Designing a minibinder against the chemotaxis protein CheY

The target was the chemotaxis protein CheY from Bacillaceae, though the sequence used may be only one domain of the protein.

Target sequence: MNLLIVDDEPLELEQLSYLVKKHYPNWNIYTAEDAVEAKQLVKTHSFPLAFVDIQLPGDTGLAFCEYLRTNDIDTEVVLITAYQDFSYAKQAIRLNVLDYLVKPVIEKELFNMIEDFLQKNAFTQTKSVLINNVLEIVHEEYNQKLQLSDLSRKVYVTPTYLSKKFTEVVGIKFTDYINHFRIQKAKQLMIENPDWSLFQIAEQIGFSSQHHFSNLFKKIEGITPSQFKENH

The binder began as a helical design of 74 residues.

Starting sequence: GRRMRRRMERVLRRAERKADYVERTGRGVSFRRFVELVREIIKLKRFLREGDQSPRARRVARRAEAFLEEYAPQ

Predicted starting complex, target first:
Amino acid sequence: MNLLIVDDEPLELEQLSYLVKKHYPNWNIYTAEDAVEAKQLVKTHSFPLAFVDIQLPGDTGLAFCEYLRTNDIDTEVVLITAYQDFSYAKQAIRLNVLDYLVKPVIEKELFNMIEDFLQKNAFTQTKSVLINNVLEIVHEEYNQKLQLSDLSRKVYVTPTYLSKKFTEVVGIKFTDYINHFRIQKAKQLMIENPDWSLFQIAEQIGFSSQHHFSNLFKKIEGITPSQFKENH
Amino acid sequence: GRRMRRRMERVLRRAERKADYVERTGRGVSFRRFVELVREIIKLKRFLREGDQSPRARRVARRAEAFLEEYAPQ
């Protein structure tokens, strides 16, 4: 996934890039120090998501957001600001942005917003009736052995066709999607059941081993399940 | 349904009026709290536009209501 970060302060670009890359090592992060650079990047690359500082040299981040809308560029924008301006905050309401954050950006707040963005893309009604049905089955049966071959039979298509269509519509492979979904459910279960062992959590969400669960949890969340439990 | 959509619309209008008042006066609400209200308004507008009445959308409406109750005039 391509992420655009627009901020005129190099240290802010470095900090945000580091935080995101640590949690999503497979994301391609592009940076721009002003709206001119940002406009050049969106002409040559597709960005599903952008973090845009409101105060930029030249055109503001608000003006850049308007440029995206006027040119029908399908980028979800999160506005970020250090400047305490009630008028800017209220103007964000009109621009149909994804979110509005105040510096310093809190790591938990940032990742909660990113997770909501990712889940919305998976939970929103898609144009594919086939993939909507598959997503409903995954959301109900994620805790069982759920193979693409079994799903393809339930929805009357070949496994090859389902795999290709799922990636086309959802944007990630089926196995990556179900693993990510399971890890989000594990977080909920750990909060709701503080007395449960990690073995019980792994079993409840459909992992065959705690070792496999812990490795995947750390890969996705950036911390171990034990560290997550200590923070909650 | 139609009933939940109407409730979300009422919460949105009240929240927008509160945001207008705070922006004009700068009174009664810190900037950080104002940003929290603005963020809820942004999300609520998107949910209404998309027809989204999921548990997530309902939580956003509840948070906006709680904000409005906390800062209600006496």

The site spanned helices, strands and loops between the target's Glu76 and Lys120, mixing nonpolar side chains such as Phe86, Ile93 and Tyr100 with charged ones such as Lys90, Asp99 and Glu109. Below, residues numbered 76 or higher are the target's, and lower numbers are the binder's.

All structures and binding effects were computed, not measured, and may be mistaken. Each candidate was made from the best design so far, called the reference, and compared with it.

Candidate 1. Consider K43H+K45E, which was predicted to worsen binding greatly. In the binder's second helix, Lys45 had rested against the target's Ile93, while Lys43 had no stable contact. The variant could not be placed reliably on the target. Glutamate's shorter, acidic side chain may have suited Ile93 poorly, but the mutations were not tested separately.

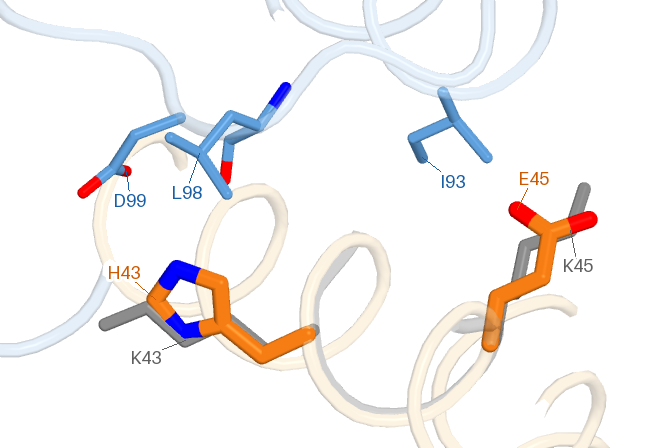
K45E and K43H near the target's Ile93, Leu98 and Asp99, with old side chains gray, new ones orange and target residues blue. Dashes in these pictures mark polar contacts in a single prediction; some don't hold up in repeat predictions, and the text doesn't count them.

Candidate 2. In simulations of the complex, R39E+R56Q was predicted to bind far less favorably than the reference. Arg39, in the second helix, had formed salt bridges with the target's Asp99 and Glu109 and a hydrogen bond to the Tyr100 backbone. Arg56, in the third helix, had paired with Asp116. No dependable binding arrangement emerged, plausibly because Glu39 brought negative charge to an acidic patch.

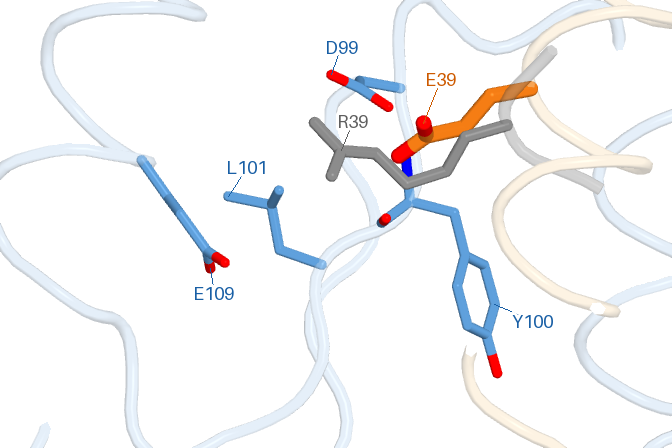
R39E beside the target's Asp99, Tyr100, Leu101 and Glu109.

Candidate 3. Next to the reference, R63S+A72E was expected to bind about equally well. Position 63 in the third helix and position 72 in a loop had no lasting target contact before or after, which probably explained the tolerance. The mutations were not kept.

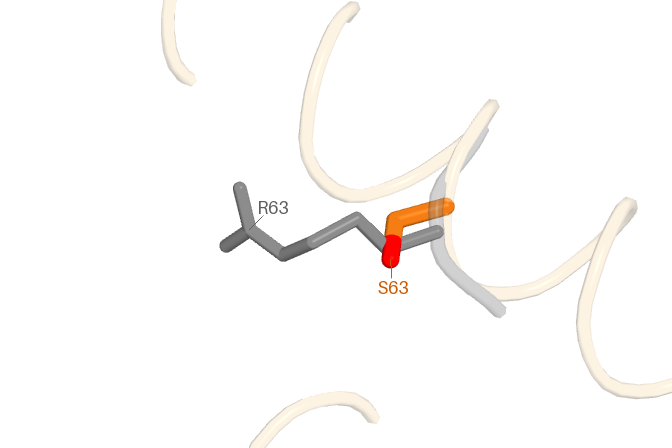
R63S, with no target residue close enough to be drawn.

Candidate 4. As a result of S30Q+F34W, predicted affinity fell. Loop residue Ser30 had grazed the target's Phe86, whereas Gln30 made no stable contact. In the second helix, Trp34 lay against Phe86 and Ala89 just as Phe34 had. Some packing was gained elsewhere, but the Glu23 salt bridge to Lys90 and the Arg46 hydrogen bond to Asn96 disappeared. The larger ring may have disturbed the surrounding fit.

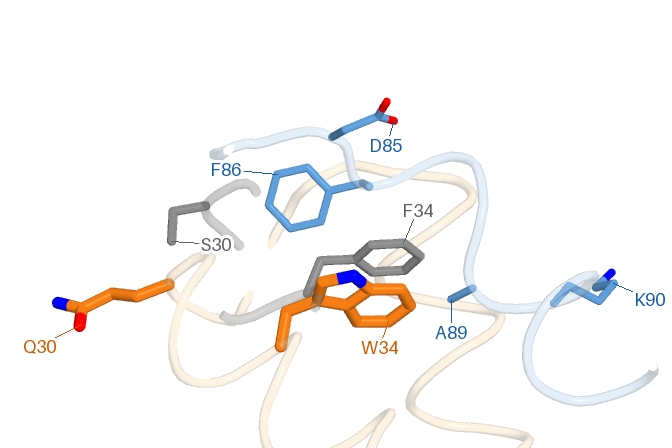
F34W and S30Q near the target's Asp85, Phe86, Ala89 and Lys90.

Candidate 5. When E16Y+R56E was assessed against the reference, its predicted binding was roughly equivalent. In the first helix, Tyr16 settled onto the target's Ile93, which Glu16 had only brushed. Glu56 replaced the salt bridge to Asp116 with an encounter between like charges. Either a gain offset a loss or neither mattered much, and the reference stood.

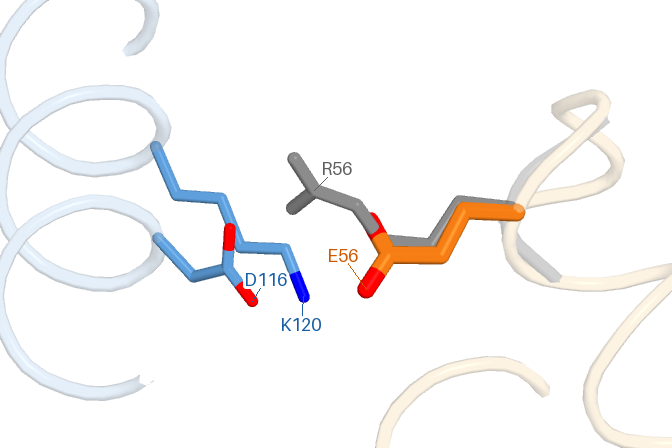
R56E near the target's Asp116 and Lys120, with the old binder overlaid on the new pose.

Candidate 6. Consider F34L+R39Y, which weakened modelled binding severely. Phe34 had covered the target's Phe86 and Ala89, and Arg39 had engaged Asp99 and Glu109. The variant's placement was too uncertain to assign new contacts. Leucine offers less surface than phenylalanine and tyrosine has no positive charge, so both could have contributed.

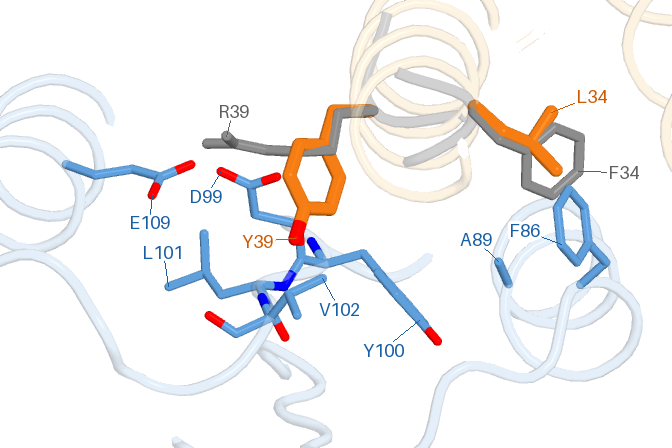
R39Y and F34L overlaid on the earlier design's pose, near the target's Phe86, Ala89, Asp99, Tyr100 and Glu109.

Candidate 7. In simulations, F34L+R56S was predicted to bind less favorably than the reference. Leu34 still met the target's Phe86 but no longer reached Ala89, and Ser56 gave up the salt bridge to Asp116. Because candidate 5 had tolerated losing that bridge, reduced packing at position 34 seemed the likelier cause. The milder decline than in candidate 6 also pointed to R39Y as costly there.

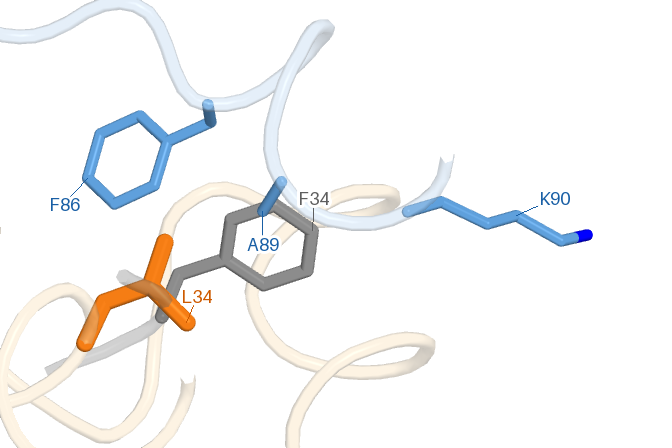
F34L beside the target's Phe86, Ala89 and Lys90.

Candidate 8. Next to the reference, R39H+E50R was predicted to bind much worse. His39 preserved the hydrogen bond to the target's Tyr100 backbone but not the salt bridges to Asp99 and Glu109. Farther along the second helix, Glu50 had paired with Lys120, which Arg50 hardly reached. The binder shifted, and Val22 and Glu23 left Phe86. The backbone bond was apparently not enough without the charge pairing.

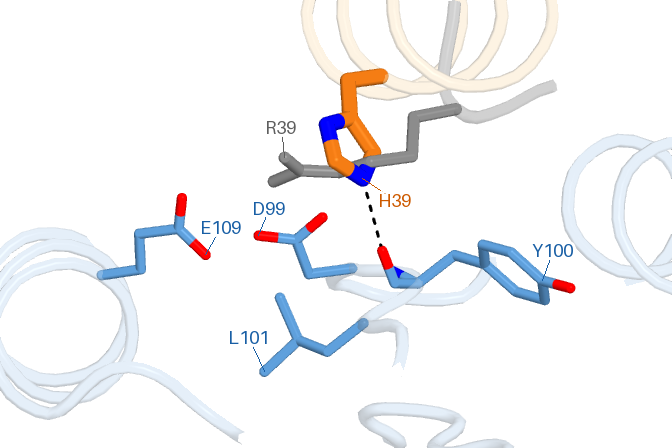
R39H beside the target's Asp99, Tyr100, Leu101 and Glu109.

Candidate 9. With E23R+S30V, computed affinity declined. In the first helix, Arg23 retained Glu23's packing against the target's Phe86, Ser87 and Lys90, but set a positive charge beside Lys90 where a salt bridge had been. Val30 lost serine's faint touch on Phe86, and the hydrogen bonds from Arg39 and Arg46 also went. Repulsion was a plausible cause, though not an isolated one.

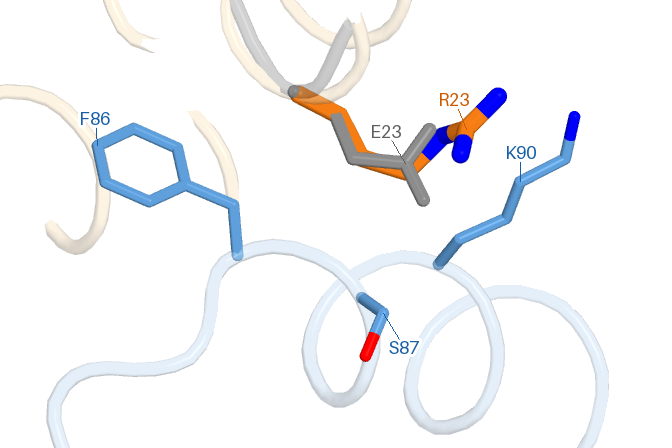
E23R near the target's Phe86, Ser87 and Lys90, with the old binder overlaid on the new pose.

Candidate 10. When A19F+V35A was assessed against the reference, its predicted binding was better. Ala19, in the first helix, had made no stable contact, whereas Phe19 lay against the target's Phe86, Ala89 and Lys90. In the second helix, Ala35 kept valine's contacts with Tyr100 and Val102. The binder shifted, bringing Phe31 against Ala82, Tyr83 and Val102, while Asp20 lost its salt bridge to Lys90. The new ring probably covered unused nonpolar surface, and the smaller Ala35 may have allowed a closer approach. This candidate became the reference.

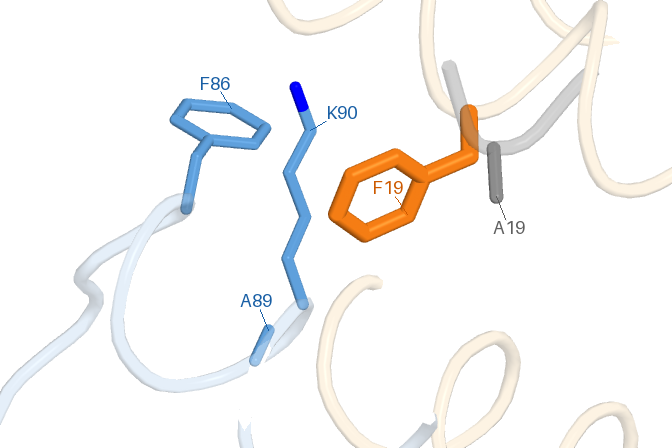
A19F beside the target's Phe86, Ala89 and Lys90.

Candidate 11. Consider F19Y+R39K, which lowered predicted affinity. Tyr19 traded packing on the target's Phe86 for contact with Ile93 and hydrogen bonds to the Phe86 and Lys90 backbone. Lys39 kept the salt bridge to Glu109, but merely touched Asp99 and left Tyr100 and Leu101. Positive charge alone may have been insufficient, since arginine's broad, branched tip can bridge acids more readily than lysine's.

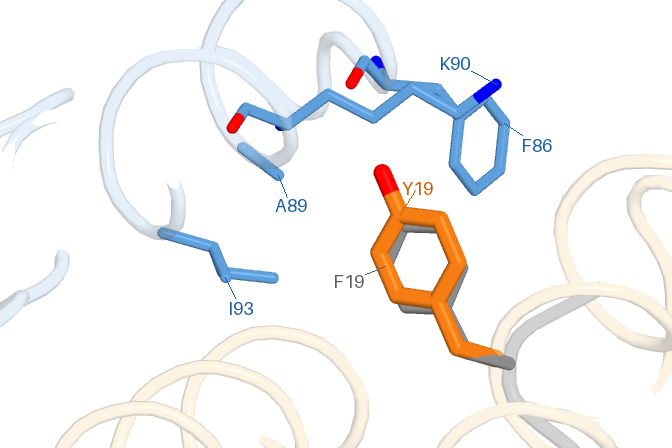
F19Y near the target's Phe86, Ala89, Lys90 and Ile93, with the old binder overlaid on the new pose.

Candidate 12. In simulations, F19M+R49I was computed to bind far less favorably than the reference. Met19 lay against the target's Lys90 and Ile93, leaving Phe86 and Ala89. In the second helix, Ile49 could not reproduce arginine's hydrogen bond to Asn96 and scarcely touched it. The binder moved, separating Phe31 from Ala82 and Arg32 from Ile106. Like Tyr19, Met19 lacked packing on Phe86, which suggested that this contact mattered.

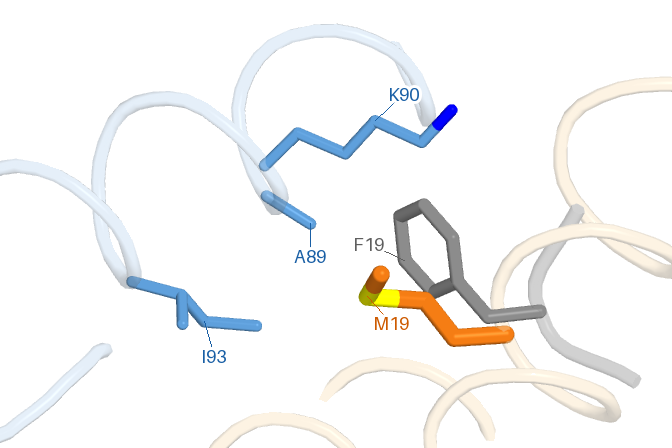
F19M near the target's Ala89, Lys90 and Ile93, with the old binder overlaid on the new pose.

Candidate 13. Next to the reference, V38I+R46K was expected to bind much more weakly. Both positions lay in the second helix. Val38 had nestled among the target's Ala89, Ile93 and Tyr100, but Ile38 met only Ile93. Arg46 had paired with Glu76, hydrogen-bonded to the Asn96 backbone and leaned on Leu98, whereas Lys46 held no stable contact. The binder shifted, perhaps through crowding at position 38, loss of arginine's polar network, or both.

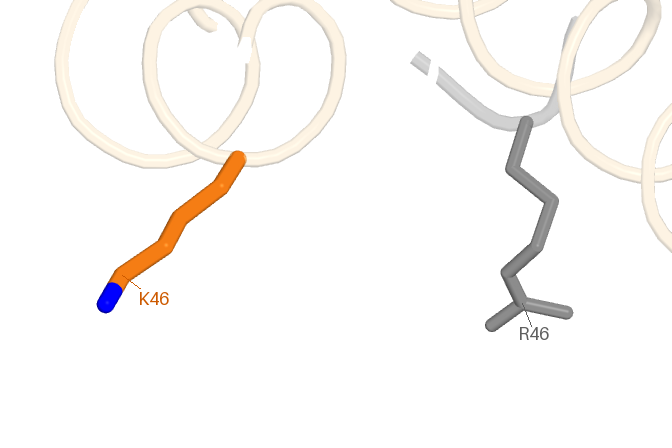
R46K, with the old binder overlaid on the new pose and no target residue close enough to be drawn.

Candidate 14. As a result of R39Y+I42F, predicted affinity dropped sharply. Tyrosine again removed the charge facing the target's Asp99 and Glu109. A helical turn away, Ile42 had fitted against Ala92, Ile93 and Val97, where phenylalanine may have been too bulky. No trustworthy complex was obtained, so this remained conjecture.

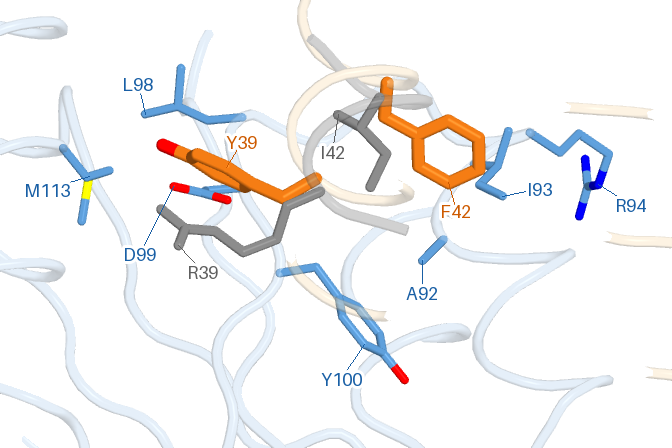
R39Y and I42F overlaid on the earlier design's pose, near the target's Ala92, Ile93, Asp99 and Tyr100.

Candidate 15. When E16W+V22L was assessed against the reference, its predicted binding was better. Glu16 had no stable contact in the reference, but Trp16 spread over the target's Lys90 and Ile93. Also in the first helix, Leu22 maintained valine's contact with Phe86. As the binder shifted, Ile42 exchanged Ala92 for Tyr100 and Lys45 gained a hydrogen bond to the Ile93 backbone. Broader nonpolar coverage probably helped, although neither mutation was tested alone. Both were kept.

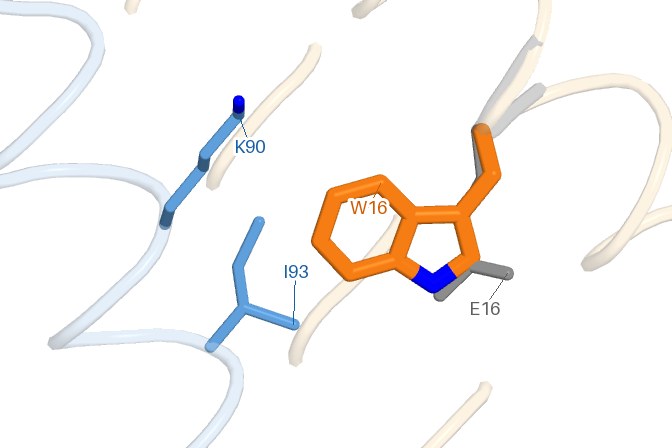
E16W near the target's Lys90 and Ile93, with the old binder overlaid on the new pose.

The best design overall was candidate 15, carrying E16W+A19F+V22L+V35A. It was predicted to bind far better than the starting design, and its interface was modelled with confidence.

Final sequence: GRRMRRRMERVLRRAWRKFDYLERTGRGVSFRRFAELVREIIKLKRFLREGDQSPRARRVARRAEAFLEEYAPQ

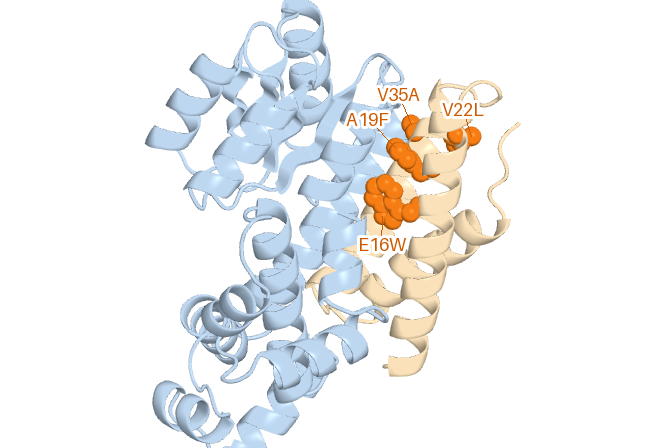
The final complex, with the target pale blue, the binder pale orange and side chains that differ from the start as orange spheres.

The predictions favored generous nonpolar coverage of the target's Phe86, Ala89, Ile93 and the hydrocarbon stem of Lys90. The binder supplied it with aromatic Trp16, Phe19 and Phe34, alongside Leu22, while Phe31 covered the stretch from Thr81 to Gln84. Near Tyr100, the preferred design used the smaller aliphatic residues Ala35, Val38 and Ile42. Around this core, the predictions favored Arg39 facing Asp99 and Glu109, Arg46 facing Glu76, Arg49 beside Asn96, Lys45 against Ile93, and acidic Glu23 and Glu50 facing Lys90 and Lys120.

Because mutations came in pairs, these individual preferences remained inferences. The clearest change to avoid was replacing Arg39, since every candidate that did so had poorer predicted binding, even with lysine. The predictions also argued against enlarging positions 38 and 42, replacing Phe19 or Phe34, swapping Arg46 for lysine, and reversing the charge at positions 23, 45 or 50.